# Shaping a minibinder for a Fic family protein

How does a small protein cover a surface that is oily in some places and charged in others? The target, a bacterial Fic family protein, presents helices on which leucines, isoleucines and aromatic rings lie beside lysines, arginines and an aspartate. A binder has to displace water from the first group while leaving the second with water or polar partners.

The target sequence is: MLCANRYIFQLHVLHILFDGQKNFYPSIQEKAAKLLYLIVKNHSFVDGNKRIAAVCFLYFLDRNKALIKQGKEIISNEALAALTLFIATSKPEEAETVHHLIVSVLNRNIH

The starting binder, 93 residues in five helices, is: DNSEFDDELDDVFEEYFKGASDKEVAKKIVEVLRKHADSLSEDIELIVIYLLVYGDVGAEEAYEYLEEVAEKKGMSEEEALERIKRAFYGENQ

Backbone model:
């Protein structure tokens, strides 16, 4: 069934990803924040390699035309490094607060 | 452990930021996933597949690889998609 119609498969993937939220569609910033959090927290690599999480996050933003706004990157390398460290040291029960912080940083750096 | 996977994946993303085509980047990421499949956690594998699918244009190679993973593990389509949902939304956290 997965190989029969790629269009139907694409609709299923999008449906699952969006139906898991109470909002109609999470913003690109909310999706990017979730991605960064998931990679940092669920990284099965050597635990010190937060560089891959940062690069995946930047790739996702660039693919969604959200990495640069008004000729300027929406997040500095220094801010991203600080966020990844904060995520890595946070407790699992703090996940909602950490998510909102990441989104707030991304939104506040938009003029 | 997985330092080779990290280096190889990082190299592919470096090519992306230097202007490599979306199709070539997606193909290379899938090749890296295939090479290391036996040593990667399913959660990381599914997260990387999600990353490839979620952009403005879904990567054909990512969908093909997800089909391969589902078939190899005896998963239904619904089970494979539910694992992506758990990895992304964190229902087990």
């Amino acid at each position: 069934m997965l190989c029969a119609n790629r269009y139907i498969f694409q609709l299923h993937v999008l449906h699952i990803l969006f139906d898991g939220q109470k909002n109609f569609y999470p913003s690109i910033q909310e999706k990017a924040a979730k991605l960064l959090y998931l990679i940092v927290k669920n990284h099965s690599f050597v635990d010190g390699n937060k560089r891959i999480a940062a690069v995946c996050f930047l790739y996702f933003l660039d693919r969604n035309k959200a990495l640069i706004k008004q000729g300027k990157e929406i997040i500095s390398n220094e801010a991203l490094a600080a966020l990844t460290l904060f995520i890595a040291t946070s407790k699992p029960e703090e996940a909602e607060t950490v998510h909102h912080l990441i989104v707030s940083v991304l939104n506040r750096n938009i003029h | 452990d997985n330092s080779e996977f990290d280096d190889e994946l990082d190299d592919v993303f470096e090519e992306y930021f230097k202007g490599a085509s979306d199709k070539e980047v997606a193909k290379k990421i899938v090749e890296v996933l295939r090479k290391h499949a036996d040593s990667l956690s399913e959660d990381i594998e599914l997260i990387v597949i999600y990353l490839l699918v979620y952009g403005d244009v879904g990567a054909e190679e990512a969908y093909e690889y997800l089909e391969e993973v589902a078939e190899k593990k005896g998963m239904s389509e619904e089970e494979a998609l539910e694992r992506i949902k758990r990895a992304f939304y964190g229902e087990n956290q």

All the structures and binding outcomes here come from computation, and none has been measured. Each mutant is made from, and compared with, the best design so far, called the reference. Mutations are always in the binder, and target residues are marked as such.

## Helix 1 and the surrounding positions

What happens with aspartate in place of Tyr16 and tryptophan in place of Phe88? Tyr16, on helix 1, lies against target Tyr59, Asp62 and Arg63 and hydrogen-bonds to that aspartate, while Phe88, on helix 5, meets target Lys34 and Leu38. The mutant is far inferior by the score and has no reliable docked position. Repulsion between the aspartates is plausible, though the larger ring at 88 may also contribute.

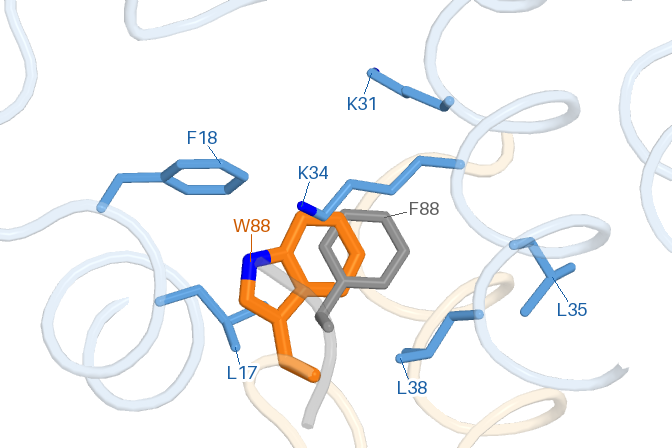
Tryptophan in place of Phe88 near target Lys34 and Leu38, with the old side chain gray, the new one orange and target residues blue. The close-ups each come from a single predicted structure, whose polar contacts are dashed; some don't hold up in repeat predictions, and the text doesn't count them.

What about valine in place of Asp1, at the chain's start, and histidine in place of Val53, on helix 3? Neither original residue touches the target consistently. The pair is computed to be strongly unfavorable, leaving the binder's placement uncertain. The contacts do not explain this result.

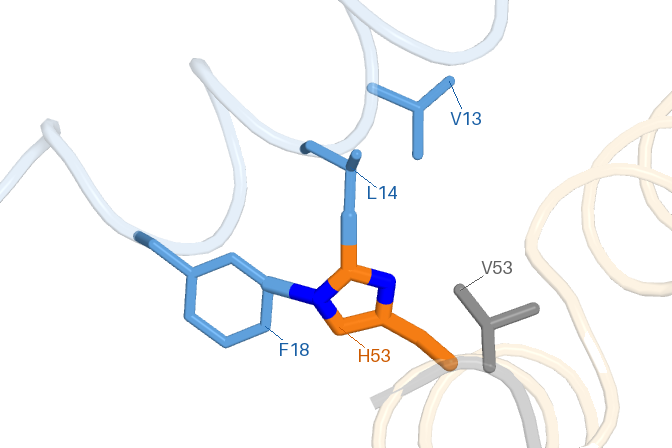
Histidine in place of Val53, near target Val13, Leu14 and Phe18.

How does the binder respond to lysine in place of Leu9 and methionine in place of Asp22? Leu9, on helix 1, grazes target Ile52, and Asp22, on helix 2, forms a salt bridge with target Arg63. By the score this mutant is inferior, and no dependable complex emerges. Methionine cannot keep the salt bridge, and lysine brings charge toward a nonpolar spot; either could matter.

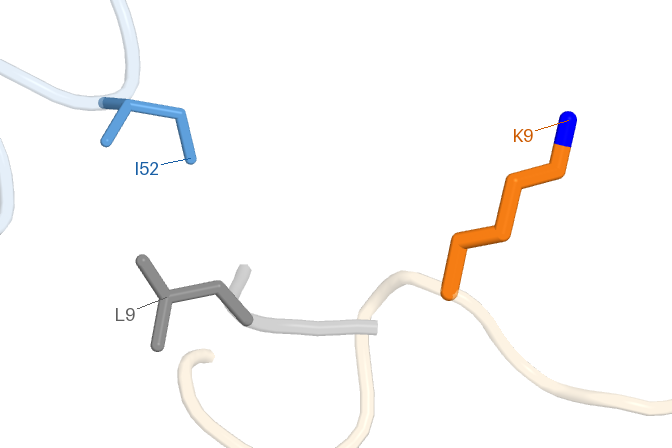
Lysine in place of Leu9, laid onto the reference pose beside target Ile52.

What follows from leucine in place of Phe13 and tyrosine in place of Asp22? Phe13, on helix 1, covers target Val55, Cys56 and Tyr59, while Asp22 pairs with target Arg63. The result is computed to be unfavorable, again without a trustworthy pose. Losing the charge pair is a recurring suspect, but leucine also offers less surface than the ring.

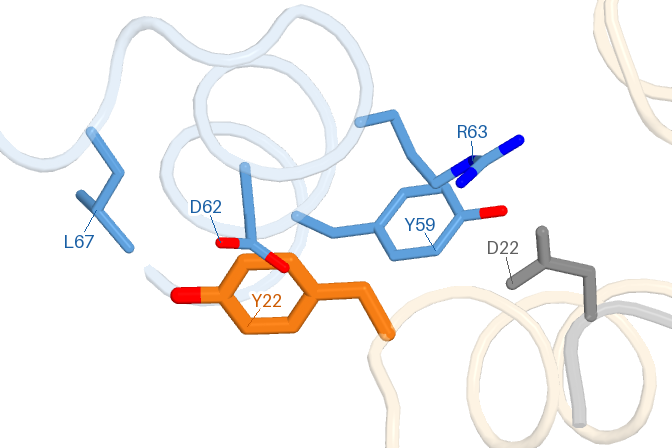
Tyrosine in place of Asp22, laid onto the reference pose near target Tyr59, Asp62 and Arg63.

## Helix 3 and its neighbors

What comes of phenylalanine in place of both Val48 and Tyr63? Val48, on helix 3, has no regular target partner, and Tyr63, on helix 4, rests on target Phe9 and Gln10. This mutant is far superior by the score and becomes the reference. Phe48 reaches target Cys56, and Phe63 meets target Gln10 and Val13, although binder Leu81 leaves target Phe9. The larger residue at 48 may fill a hydrophobic gap, and removing the hydroxyl at 63 may make that ring easier to bury. Their contributions cannot be separated.

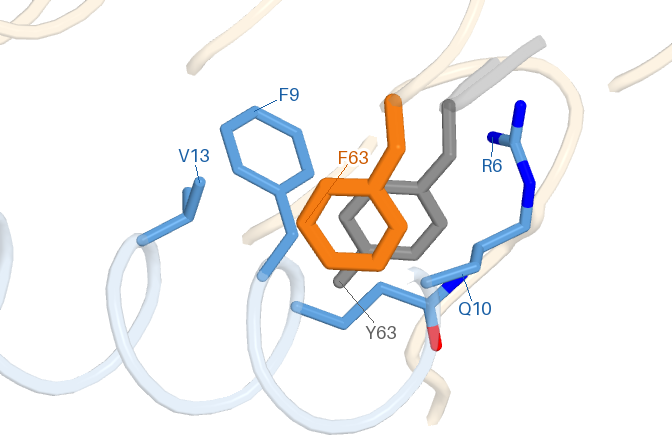
Phenylalanine in place of Tyr63, beside target Phe9, Gln10 and Val13.

How do methionine in place of Ile47 and leucine in place of Tyr54 affect helix 3? In the new reference, Ile47 touches target Leu38 and Ile39. Tyr54 contacts target Phe18, Ile28, Lys31, Phe60 and Asn64, with a hydrogen bond to the lysine. The mutations are computed to be unfavorable. Met47 keeps only target Ile39, and Leu54 merely brushes target Leu17, Phe60 and Asn64, probably because it lacks tyrosine's reach and hydroxyl.

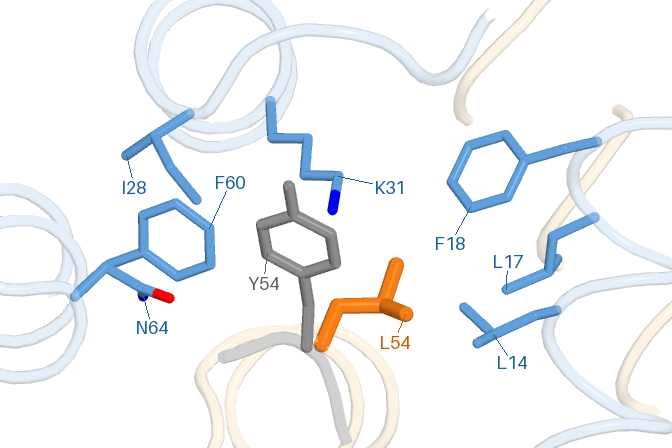
Leucine in place of Tyr54, among target Leu17, Lys31, Phe60 and Asn64.

What do we expect from proline in place of Val57 and serine in place of Glu60? Val57, in the loop after helix 3, makes no lasting target contact, and Glu60, on helix 4, skims target Gln10. The mutant is superior by the score, so both mutations join the reference. Pro57 lightly touches target Arg63, and Ser60 has no steady partner. Binder Tyr54 gains a backbone hydrogen bond to target Arg63 but loses packing against target Phe18 and Lys31, and binder Glu77 leaves target Phe9. Proline restricts backbone motion, so a better-organized loop is one possible explanation, though serine may share the credit.

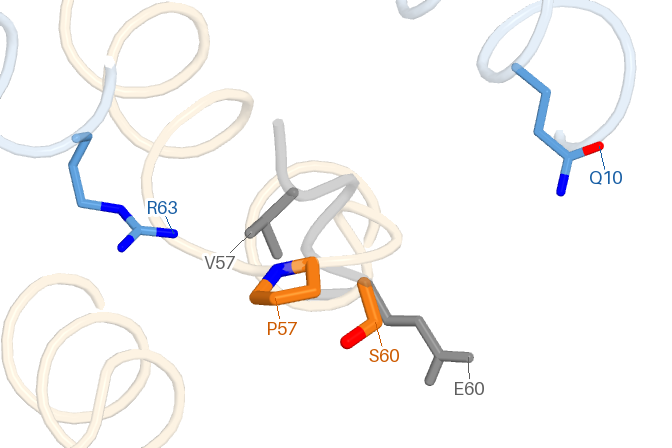
Proline in place of Val57 and serine in place of Glu60, with target Gln10 and Arg63.

What if helix 3 carries tyrosine in place of Leu51 and isoleucine in place of Tyr54? Leu51 sits against target Cys56, Tyr59 and Phe60. Tyr54 now contacts target Ile16, Leu17, Phe60 and Asn64, and hydrogen-bonds to target Lys31, Arg63 and the Ile16 backbone. The combination is computed to be strongly unfavorable. The binder shifts, and neither new residue holds a target contact. Crowding at 51 and lost polar bonds at 54 are reasonable inferences.

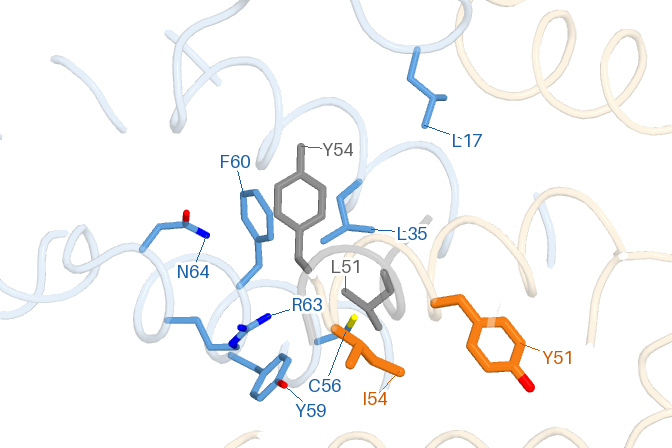
Tyrosine in place of Leu51 and isoleucine in place of Tyr54, near target Cys56, Tyr59 and Phe60.

Where does tyrosine in place of Phe48, with lysine in place of Leu81, take us? Phe48 touches target Cys56, and Leu81, on helix 5, meets target Phe9 and His12. By the score, the mutant is far inferior. Tyr48 keeps its contact and adds a hydrogen bond to target His43, but Lys81 disengages, the binder moves, and its Asp7 loses a salt bridge to target Arg51. Added polarity at these nonpolar positions may cost more than the new bond returns.

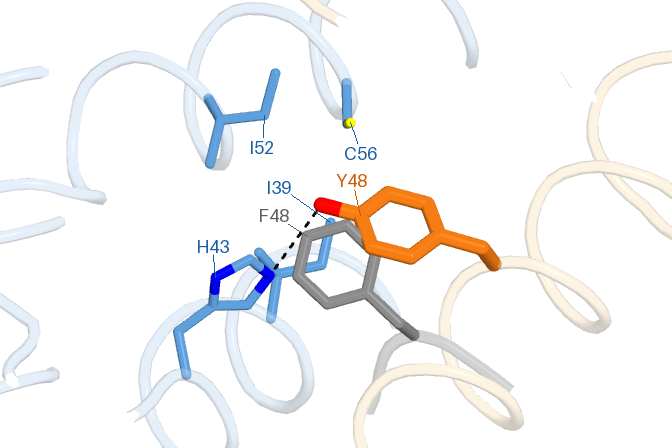
Tyrosine in place of Phe48, near target His43, Ile52 and Cys56.

## The edges of the interface and the start of helix 3

What is the effect of isoleucine in place of Asn2 and serine in place of Ala59? Asn2 opens helix 1 against target Phe45, and the loop residue Ala59 touches target Phe9. The pair is computed to be unfavorable. Ile2 only grazes target His43 and Ser44, Ser59 has no stable contact, and binder Tyr54 loses its hydrogen bonds to target Lys31 and Arg63. Small peripheral contacts may help seat the rest of the binder.

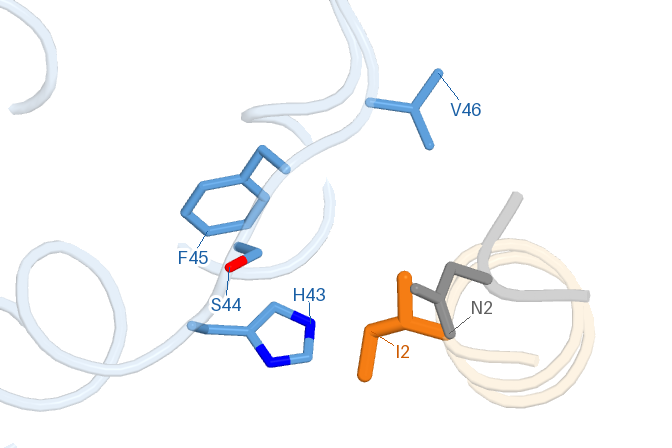
Isoleucine in place of Asn2, near target His43, Ser44 and Phe45.

How about asparagine in place of Asp10 and valine in place of Ile47? Asp10, on helix 1, lightly touches target Arg51, Ile52 and Val55, while Ile47 lies on target Leu38 and Ile39. This mutant is inferior by the score. Asn10 rests against target Arg51 and Val47 keeps both partners, so the contacts explain little. Weaker attraction to the arginine or looser packing at 47 could be responsible.

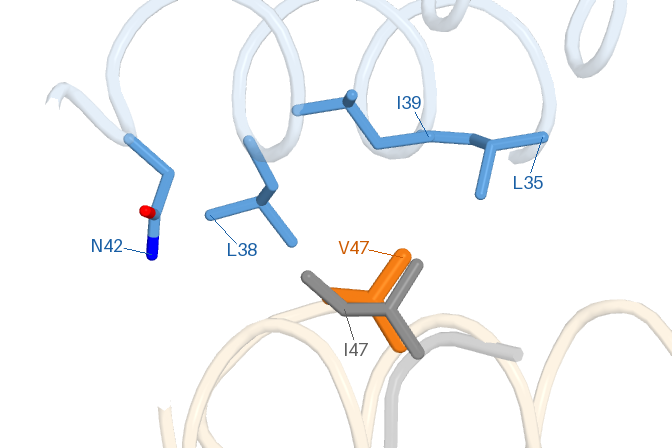
Valine in place of Ile47, beside target Leu38 and Ile39.

What changes with glutamate in place of Ile44 and aspartate in place of Glu77? Ile44, early in helix 3, meets target Asn42, and Glu77, on helix 5, meets target Asn5. The outcome is computed to be unfavorable. Glu44 keeps its partner and hydrogen-bonds to target His43, but Asp77 loses contact, the pose alters, and binder Phe48 leaves target Cys56. The polar gain may come at the expense of hydrophobic packing.

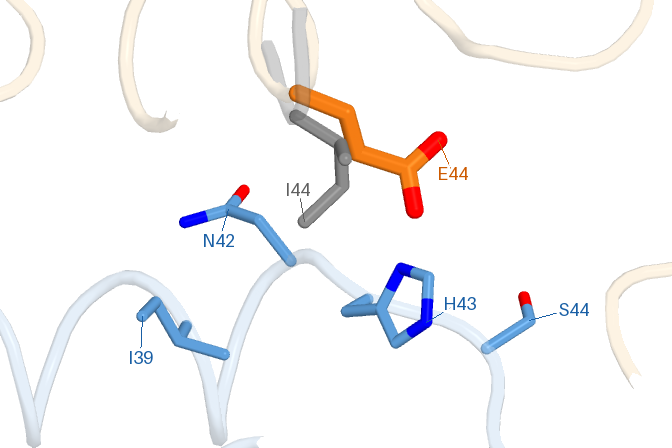
Glutamate in place of Ile44, beside target Asn42 and His43.

## The aromatic side chains and nearby positions

How does the design fare with isoleucine in place of Tyr54 and tyrosine in place of Phe63? Tyr54 holds its hydrogen bonds to target Ile16, Lys31 and Arg63, and Phe63 now lies along target Asn5, Arg6 and Phe9. It is inferior by the score. Ile54 retains only target Phe60, and Tyr63 only target Phe9. Helix 5 gains contacts with target Ile16 and Leu17, apparently too little to compensate.

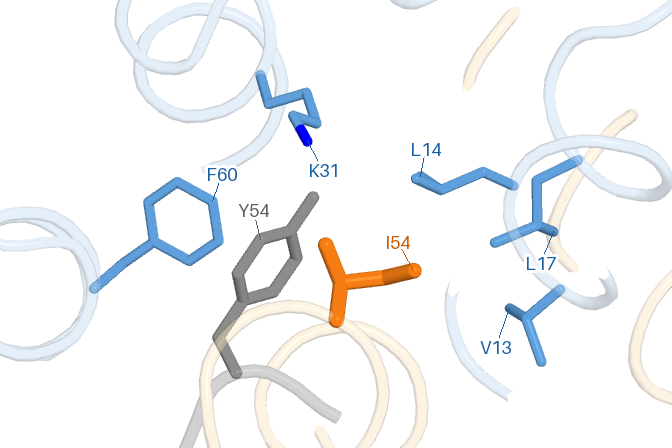
Isoleucine in place of Tyr54, with the old binder laid onto the new pose, near target Leu17, Lys31 and Phe60.

What does helix 5 do with aspartate in place of both Glu77 and Phe88? Glu77 touches target Asn5, and Phe88 nestles against target Lys34, Leu35 and Leu38. The change is computed to be strongly unfavorable. Asp77 forms a salt bridge with target Arg6, but Asp88 finds no steady partner and the binder shifts. A short carboxylate is probably a poor substitute for a ring among leucines, even with a lysine nearby.

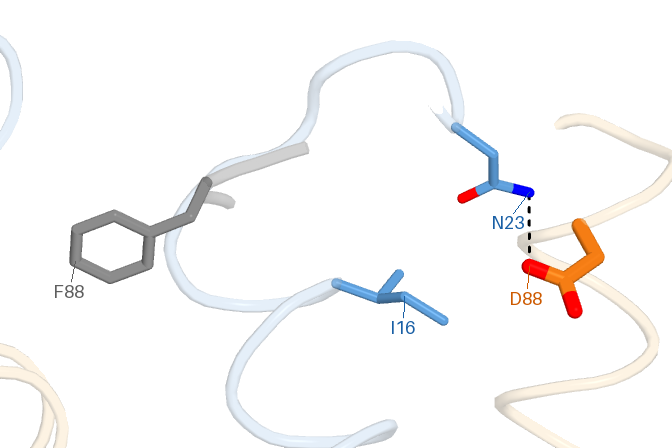
Aspartate in place of Phe88, with the old binder laid onto the new pose and target Ile16 and Asn23 drawn.

What results from valine in place of Ile44 and alanine in place of Tyr89? Ile44 contacts target Asn42. Tyr89, on helix 5, touches target Ile16, Pro26 and Lys31 and hydrogen-bonds to that isoleucine's backbone. The mutant is far inferior by the score. Val44 just reaches target Phe45, and Ala89 makes no consistent contact. Both side chains shrink, and lost packing and hydrogen bonding likely account for the drop.

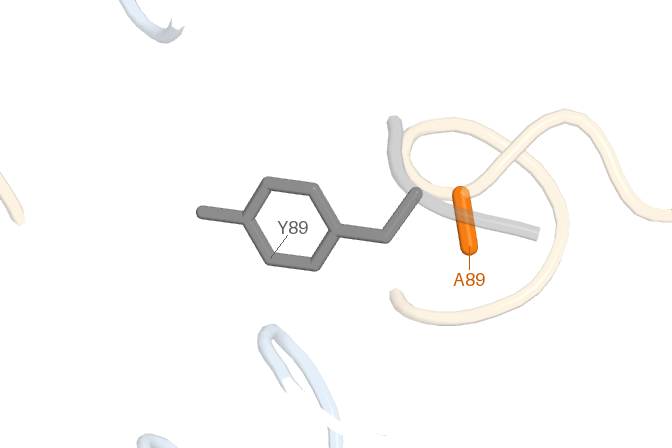
Alanine in place of Tyr89, with the old binder laid onto the new pose and no target residue close enough to draw.

And with tyrosine in place of both Ile44 and Phe63? Ile44 meets target Asn42, while Phe63 meets target Asn5, Arg6 and Phe9. These mutations are computed to be strongly unfavorable. Tyr44 touches target Ile39 and Asn42 and hydrogen-bonds to target Asn49, and Tyr63 touches target Phe9 and Gln10. Elsewhere, binder Ile29 leaves target Tyr59 and binder Tyr89 leaves target Lys31, suggesting that accommodating the tyrosines disturbs the wider fit.

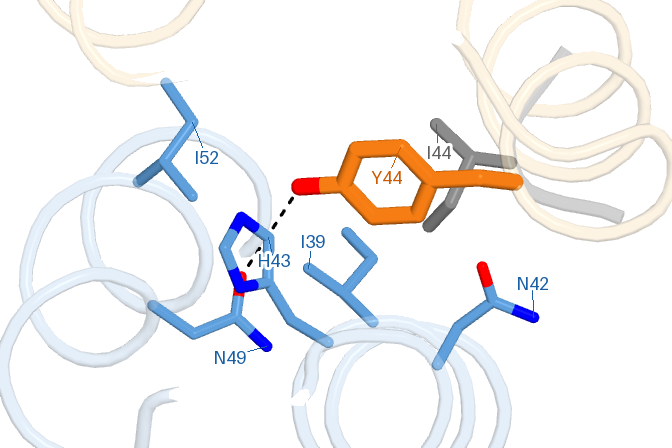
Tyrosine in place of Ile44, near target Ile39, Asn42 and Asn49.

How does methionine perform in place of both Val53 and Phe88? Val53 now sits against target Val13, Ile16 and Leu17, and Phe88 against target Lys34, Leu35 and Leu38. By the score the mutant is inferior. Met53 keeps only target Val13, while Met88 exchanges target Leu38 for Lys31. Both positions remain nonpolar, so shape and rigidity may matter as well as hydrophobicity.

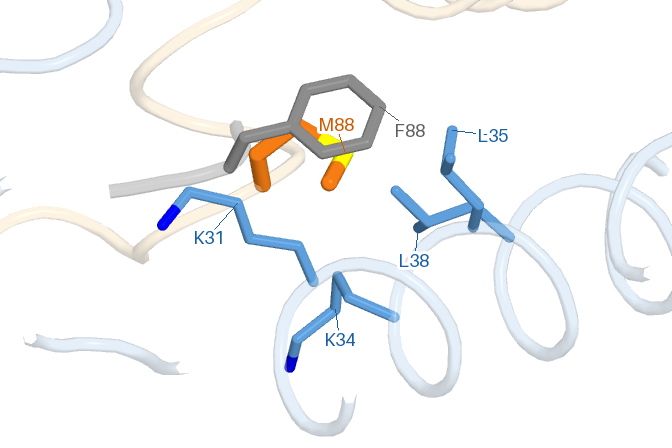
Methionine in place of Phe88, beside target Lys31, Lys34, Leu35 and Leu38.

What should alanine in place of Phe13 and leucine in place of Gly55 do? Phe13 covers target Val55, Cys56 and Tyr59, and Gly55, ending helix 3, skims target Tyr59 and Arg63. The pair is computed to be strongly unfavorable, and the binder cannot be placed reliably. Alanine may leave a cavity, while leucine may crowd a tight turn.

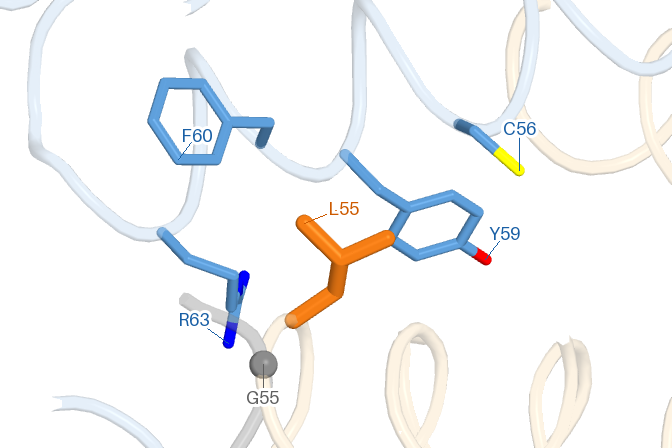
Leucine in place of Gly55, near target Tyr59, Phe60 and Arg63.

What do lysine in place of Ile44 and isoleucine in place of Tyr54 produce? Ile44 rests on target Asn42, and Tyr54 combines hydrogen bonds with packing on target Ile16, Leu17, Phe60 and Asn64. The mutant is far inferior by the score. In a displaced pose, Lys44 has no regular partner, Ile54 touches target Leu14 and Phe60, and binder Phe88 and Tyr89 each lose some packing. Altering both ends of helix 3 may unseat its neighbors.

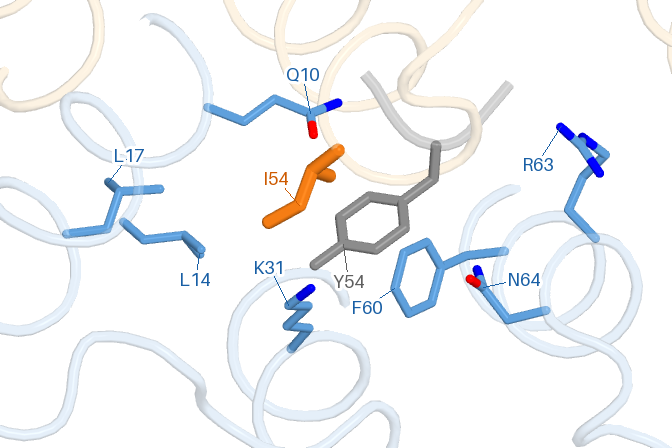
Isoleucine in place of Tyr54, near target Leu14, Lys31 and Phe60.

## The whole interface

The best design carries phenylalanine in place of Val48 and Tyr63, proline in place of Val57 and serine in place of Glu60. It is far superior to the start by the score, and its interface is predicted with confidence.

Its sequence is: DNSEFDDELDDVFEEYFKGASDKEVAKKIVEVLRKHADSLSEDIELIFIYLLVYGDPGASEAFEYLEEVAEKKGMSEEEALERIKRAFYGENQ

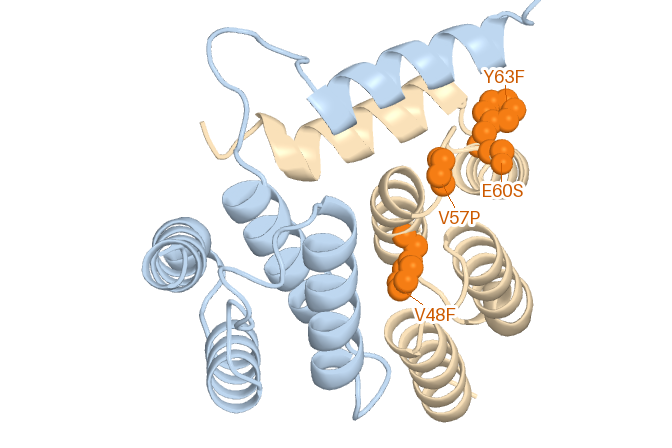
The final complex, with the target pale blue, the binder pale orange and side chains that differ from the start as orange spheres.

So what does this target want? Every mutant changes two positions, so the preferences of single positions are inferences. The predictions favor fitted hydrophobic side chains around target Cys56, Tyr59 and Phe60, supplied by binder Phe13, Phe48 and Leu51. They also favor branched nonpolar residues at binder positions 44, 47, 53 and 81, with binder Phe63 beside target Phe9 and binder Phe88 against target Leu35 and Leu38.

Where packing meets polar groups, they favor tyrosine: binder Tyr16 bonds to target Asp62, binder Tyr54 to target Lys31, and both Tyr54 and Tyr89 to the backbone of target Ile16. The preferred design also keeps binder Asp7 and Asp22 opposite target Arg51 and Arg63, and has Pro57 with Ser60 leading into helix 4.

The predictions argue against charge at the binder's hydrophobic positions, against trading its interface rings for smaller or more flexible side chains, and against added bulk at 51, 53 or 55. Mutants with tyrosine at 44, 48 or 63 are also disfavored, even when a hydrogen bond appears. A new polar bond is best judged by what happens to the modelled packing across the whole interface.